# Mutations at the interface between a nanobody and a bulb-type lectin domain

The starting design is a 120-residue nanobody, modelled against one face of a bulb-type lectin domain-containing protein from Streptomyces.

Target sequence: MHSDRMRITMRAGGDLVISDENGTVRWSSGTTGQNNYATFKADGELVVRSAYQHTLWSSRTGGHTGAKLVIQNDGNVTILSSGDQTLWAAGTQH

Starting nanobody: DVQLVESGGGLVQAGGSLGLSCAASGTIYSNNWMGWYRQAPGKQREMVATSNSGGNGFYADSAKGRFTISRDNAKNTVYLQMNSLKPEDTAVYYCNYIAVTVFSSDSEYWGQGTQVTVSS

Numbering is sequential along each chain, without an antibody scheme. The nanobody's Trp33 (CDR1), Met47 (framework), and Thr50 and Phe58 (CDR2) meet a target patch formed by Asn35, Tyr37 and the Ala51–Gln53 loop. CDR3 follows the target strand from Tyr37 to Phe40, pairing its Thr101 backbone with that of Phe40, while its Glu108 forms a salt bridge to target Arg49.

All structures and binding effects here are computed, and only experiment could confirm them. Each mutant is compared with the parent, the best design so far, and mutated residues always belong to the nanobody.

## Phe58Thr + Ser104Asn + Ser105Val

Phe58 rests against target Asn35, Ala51 and Tyr52. In CDR3, Ser104 grazes target Phe40, while Ser105 packs on it and pairs backbones with Ala42. The result is a large predicted loss. Asn104 gains a hydrogen bond to target Ala67, but Thr58 falls short of Asn35, and the nanobody's Val102 leaves target Ala38, Thr39 and Leu46. Both regions may contribute to the loss.

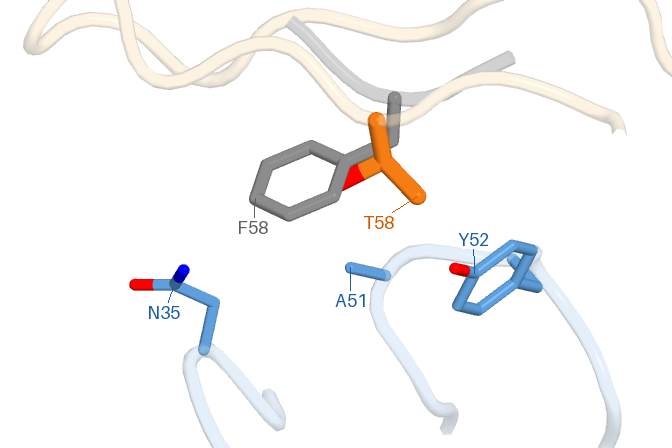
Phe58Thr beside target Asn35, Ala51 and Tyr52, with the old side chain gray, the new one orange and target residues blue. The close-ups each come from a single predicted structure, whose polar contacts are dashed; only those that persist from model to model count as bonds in the text.

## Phe58Leu + Ile98Val + Ser104Tyr + Ser105Thr

The same positions change along with Ile98, which lies against target Tyr37. This mutant comes out far behind in the prediction. It finds no reliable pose, so contacts cannot identify the cause.

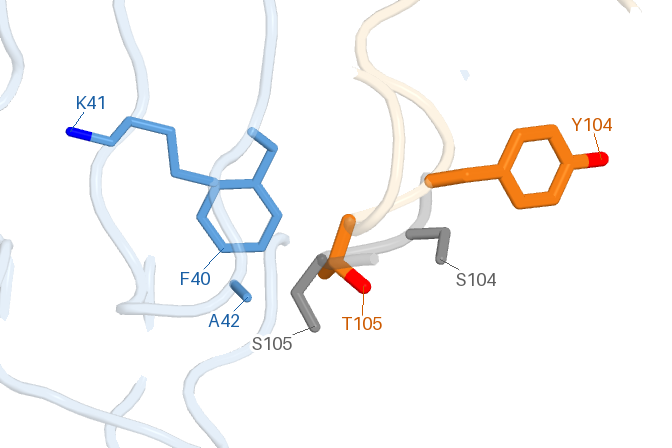
Ser105Thr and Ser104Tyr near target Phe40, Lys41 and Ala42.

## Ser105Ala

This mutation removes the hydroxyl from the serine beside target Phe40 and Ala42. Predicted binding is essentially unchanged, and the parent is retained. Alanine touches both residues and keeps the backbone bond to Ala42, suggesting that the hydroxyl is dispensable.

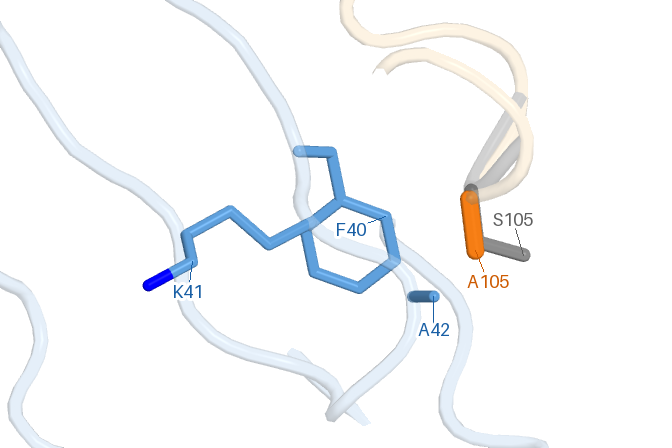
Ser105Ala with target Phe40, Lys41 and Ala42.

## Thr50Val

Thr50 hydrogen-bonds to the backbone of target Ala51 and packs against Gln53. The modelled interface improves, and this mutant becomes the parent. Valine, similar in shape but nonpolar, keeps the Gln53 contact and gives up the bond. The contacts alone do not explain the gain; perhaps the bond did not repay the cost of stripping water from the hydroxyl.

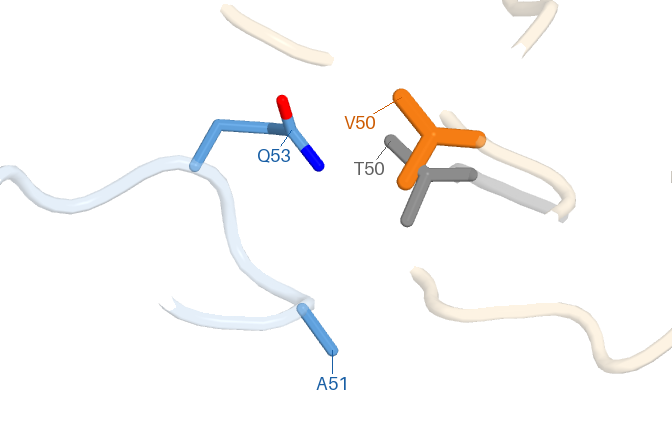
Thr50Val beside target Ala51 and Gln53.

## Val102Ile + Phe103Tyr + Ser105Ala + Ser107Pro

Val102 sits among target Ala38, Thr39, Leu46 and Leu69, and Phe103 touches Met1. Ser105 lies against target Phe40 and Ala42, while Ser107 hydrogen-bonds to Thr39 and the Phe40 backbone. The combination is predicted to bind more tightly and becomes the parent.

Ile102 additionally reaches target Met1, Ile8 and Phe40, and Tyr103 stays on Met1. Ala105 and Pro107 make only glancing contact, and the nanobody's Ile98 leaves target Tyr37. Wider nonpolar packing or a loop stiffened by proline could outweigh the lost hydrogen bonds, but no single mutation can be credited.

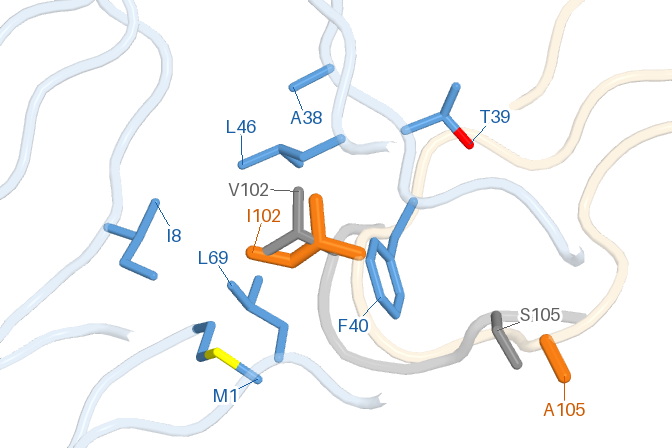
Val102Ile and Ser105Ala, with target Met1, Ile8, Ala38, Thr39, Phe40, Leu46 and Leu69.

## Asn56Gly + Tyr59Phe + Ile102Leu + Ser104Thr

Asn56, Tyr59 and Ser104 only brush target Asn35, Tyr52 and Phe40, respectively, whereas Ile102 is extensively packed. Together the mutations are predicted to impair binding. Leu102 misses target Phe40 and Leu46, and the nanobody loses its Glu108 salt bridge and the backbone bonds from Ala99 and Thr101 to target Thr39 and Phe40. Leucine's different branching may displace CDR3, although it is not tested alone.

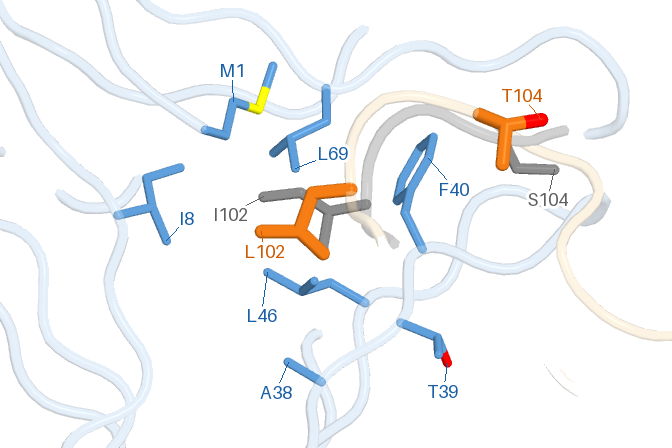
Ile102Leu and Ser104Thr, with target residues including Ile8, Phe40, Leu46 and Leu69.

## Trp33Asp

Trp33 spans target Asn35, Tyr37 and Ala51. With aspartate there, the modelled interface deteriorates sharply, and no dependable pose emerges. A short, charged side chain probably cannot replace the broad surface of the indole ring.

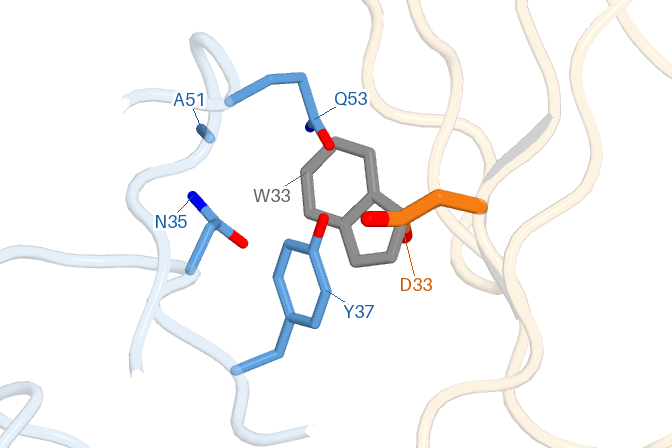
Trp33Asp laid onto the parent's pose, near target Asn35, Tyr37, Ala51 and Gln53.

## Phe58Ile + Thr101Ser + Pro107Gly

Phe58 covers target Asn35, Ala51 and Tyr52, Thr101 pairs with the Phe40 backbone, and Pro107 skims Ala42. The mutant is predicted to bind much more weakly. Ser101 preserves the pairing, but Ile58 misses Asn35. The nanobody also loses its Asn52 hydrogen bond to that residue and its Val50 contact with target Gln53. A loosened CDR2 and a more flexible CDR3 are both plausible causes.

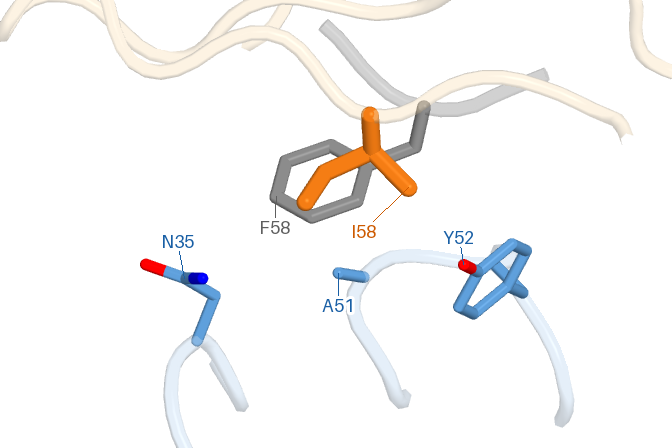
Phe58Ile beside target Asn35, Ala51 and Tyr52.

## Val100Leu

Val100 packs against target Tyr37. Lengthening it brings a large predicted loss. Leucine still touches Tyr37, but the backbone bonds from the nanobody's Ala99 and Thr101 disappear, as does the contact of its Trp33 with target Asn35. Its Asp106 now bonds to target Thr39 and Phe40, suggesting that the extra bulk shifts the loop along the strand.

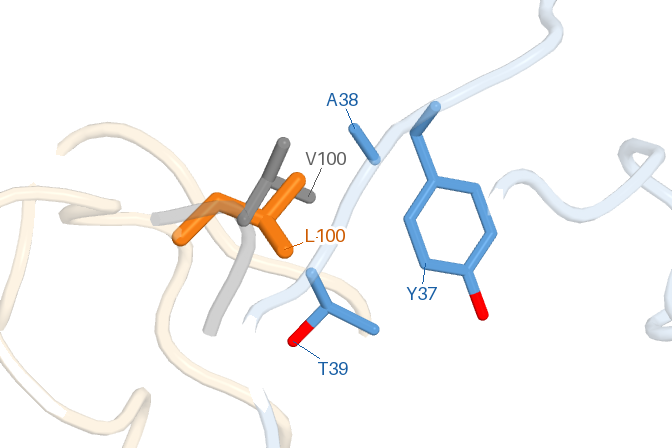
Val100Leu with target Tyr37, Ala38 and Thr39.

## Phe58Gln + Thr101Asn + Asp106Tyr + Pro107Gln

The Phe58 ring over target Asn35, Ala51 and Tyr52 is replaced together with Thr101, paired with Phe40, and Asp106 and Pro107, both at the edge of Ala42. Predicted binding falls steeply. Gln58 hydrogen-bonds to target Tyr52, and Tyr106 gains backbone bonds to Phe40 and Ala42. However, neither position 58 nor the nanobody's Asn52 holds target Asn35 any longer, which may outweigh these additions.

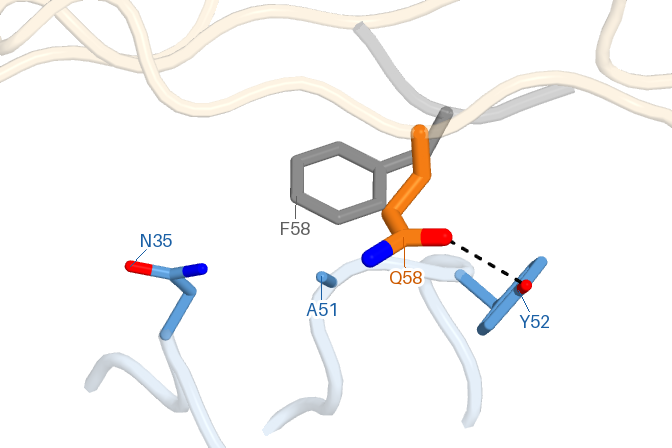
Phe58Gln near target Asn35, Ala51 and Tyr52.

## Phe58Asn

Here the ring against target Asn35, Ala51 and Tyr52 is exchanged alone. The mutant comes out behind in the prediction. Asn58 keeps Ala51 and Tyr52 but not Asn35, and the bond from the nanobody's Asn52 again breaks. Phenylalanine thus appears to bridge the patch and steady a neighboring hydrogen bond.

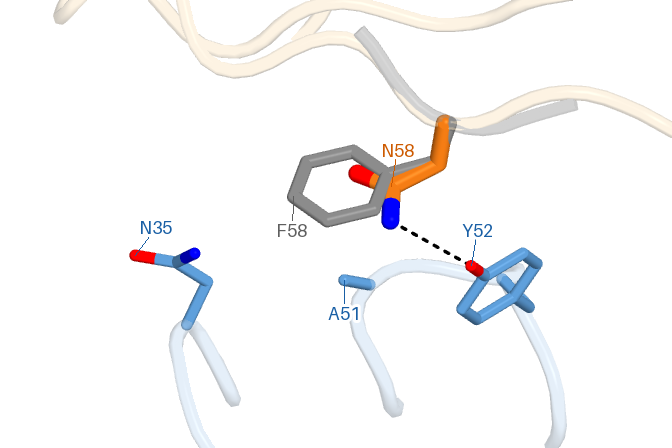
Phe58Asn with target Asn35, Ala51 and Tyr52.

## Ser104Arg + Ala105Phe + Asp106Thr + Pro107Ala

These consecutive CDR3 residues lightly touch the target between Phe40 and Ala42. Replacing them is predicted to impair binding severely. Thr106 packs on Ala42, while the others remain peripheral. The contacts do not account for the loss, which may reflect an altered loop shape.

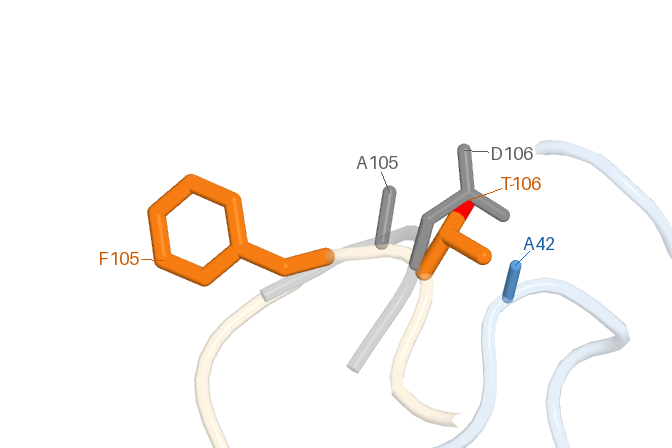
Ala105Phe and Asp106Thr near target Ala42.

## Glu108Tyr

Glu108 pairs its negative charge with target Arg49. Tyrosine produces a predicted loss. It hydrogen-bonds to target Arg49 and Thr39, but the nanobody's Val50 and Ala99 lose their contacts with target Gln53 and Thr39. Neutral hydrogen bonds seem an incomplete substitute for the salt bridge.

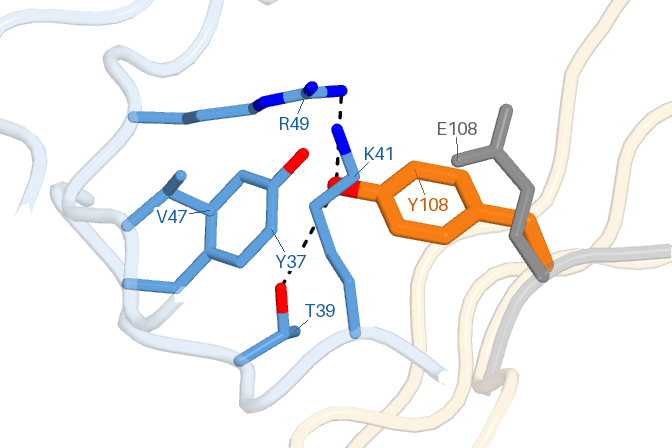
Glu108Tyr among target Tyr37, Thr39, Lys41, Val47 and Arg49.

## Asn52Pro + Thr101Val + Ile102Leu

Asn52 bonds to target Asn35, Thr101 pairs with Phe40, and Ile102 reaches as far as Leu46 and Leu69. The modelled interface deteriorates. Pro52 has no stable contact, Val101 loses the backbone pairing, and Leu102 misses target Phe40, Leu46 and Leu69. Any of these could contribute, though leucine again accompanies a loosened CDR3.

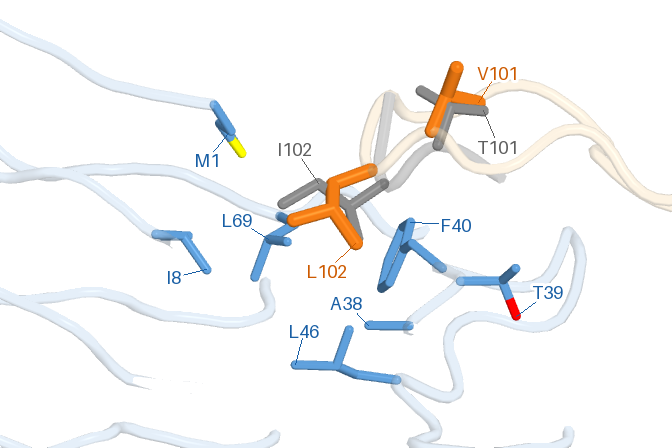
Ile102Leu and Thr101Val, with target residues including Ala38, Thr39, Phe40 and Leu46.

## Trp33Val + Ala105Val + Glu108Tyr

Trp33 lies across target Asn35, Tyr37 and Ala51, Ala105 brushes Lys41 and Ala42, and Glu108 engages Arg49. This mutant is predicted to bind far more weakly. Val33 retains only Tyr37, and the backbone bonds of the nanobody's Ala99 and Thr101 are lost despite new packing by Val105 and Tyr108. The loss exceeds that of Glu108Tyr alone, consistent with a need for the large ring at position 33.

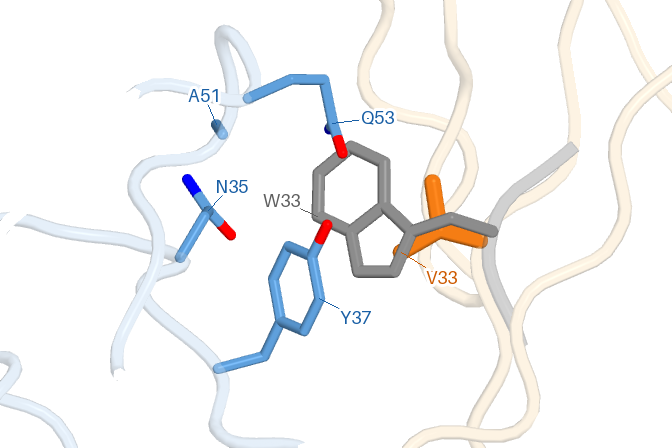
Trp33Val near target Asn35, Tyr37, Ala51 and Gln53.

## Pro107Asn

Pro107 makes only faint contact with target Ala42. The prediction hardly moves, and the parent stays. Asn107 packs on target Thr39 and bonds to the Phe40 backbone, while the nanobody's Ala99 loses its bond to Thr39, so the changes may cancel.

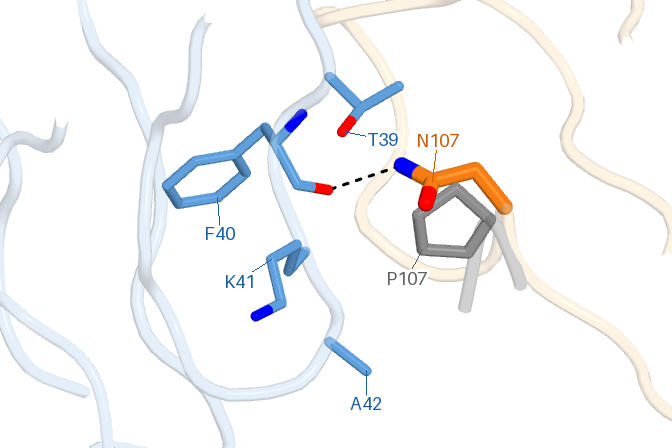
Pro107Asn beside target Thr39, Phe40, Lys41 and Ala42.

## Asn52Glu + Ser104Val + Asp106Gly + Glu108Leu

Asn52 and Glu108 make polar links to target Asn35 and Arg49, while Ser104 and Asp106 graze Phe40 and Ala42. A large predicted loss follows. The pose is too uncertain to interpret, although disturbing both polar links is a possible cause.

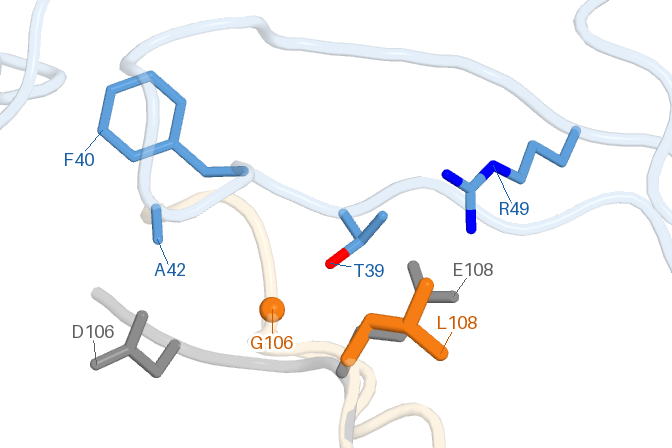
Asp106Gly and Glu108Leu laid onto the parent's pose, with target Thr39, Phe40, Ala42 and Arg49.

## Ile102Thr

Ile102 occupies the largely nonpolar site that includes target Ile8, Ala38, Leu46 and Leu69. With threonine, the design comes out far behind in the prediction. Thr102 holds no persistent contact, and the nanobody's Ala99 and Thr101 lose their backbone bonds. Because the similarly shaped valine packed here earlier, polarity is the likelier problem than size.

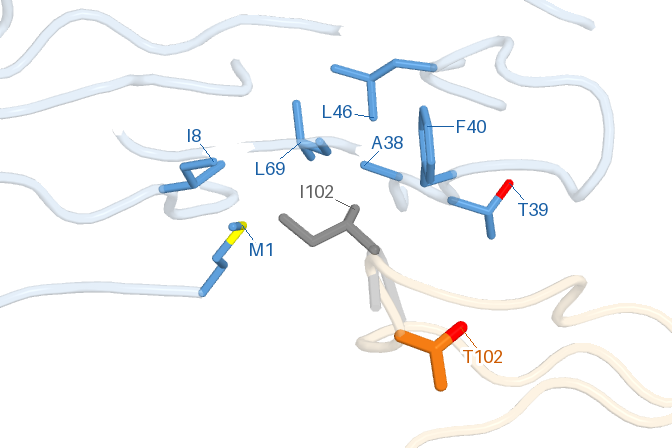
Ile102Thr with target residues including Ile8, Ala38, Phe40, Leu46 and Leu69.

## Ile102Val + Ser104Thr + Asp106Ser

Ile102 fills that same site, while Ser104 and Asp106 sit at the margins of target Phe40 and Ala42. The mutations yield a predicted gain and are carried forward. Val102 covers less surface but retains target Ile8, Ala38, Thr39 and Leu46, and Thr104 stays peripheral. Ser106 pairs backbones with Phe40, and the nanobody's Tyr103 now packs on target Ile8 and bonds to its backbone, although Ala99 loses its bond. The loop may seat better overall, but the contributions cannot be separated.

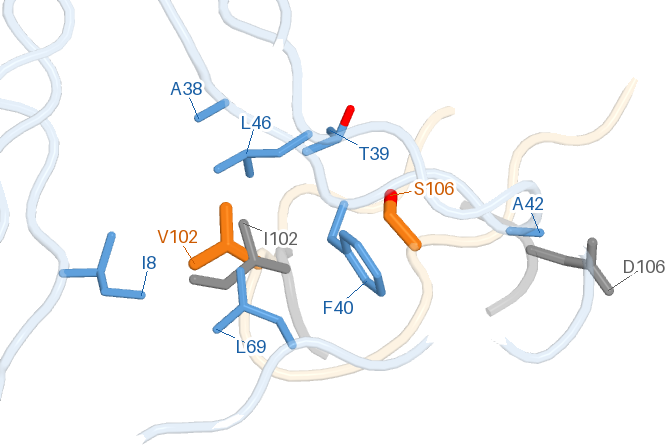
Ile102Val and Asp106Ser, with target residues including Ile8, Ala38, Phe40 and Leu46.

## The resulting design and what the target favors

This last mutant is the best overall, with a confidently modelled interface and a large predicted gain over the start. It carries Thr50Val + Phe103Tyr + Ser104Thr + Ser105Ala + Asp106Ser + Ser107Pro, with position 102 restored to valine.

Final nanobody: DVQLVESGGGLVQAGGSLGLSCAASGTIYSNNWMGWYRQAPGKQREMVAVSNSGGNGFYADSAKGRFTISRDNAKNTVYLQMNSLKPEDTAVYYCNYIAVTVYTASPEYWGQGTQVTVSS

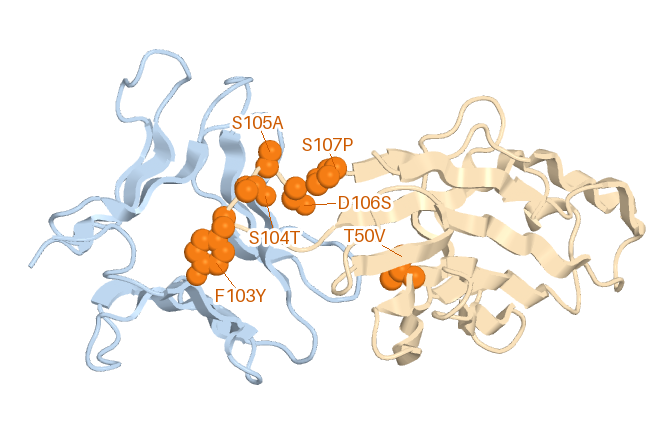
The final complex, with the target pale blue, the nanobody pale orange and side chains that differ from the start as orange spheres.

Over target Asn35, Tyr37, Ala51 and Tyr52, the predictions favor the nanobody's aromatic Trp33 and Phe58, supported by Asn52 bonding to Asn35 and a nonpolar Val50 against Gln53. Along the target strand they favor a compact Val100, a nonpolar, beta-branched valine or isoleucine at 102, and backbone pairing with Phe40 through positions 101 and 106. An acidic residue at 108 suits target Arg49. Tyr103 adds contact with target Ile8, though its benefit is not isolated, and positions 105 and 107 tolerate some modest substitutions.

The predictions argue against shrinking either aromatic anchor, enlarging position 100, making 102 polar or removing the charge at 108. New hydrogen bonds elsewhere generally do not compensate for those changes.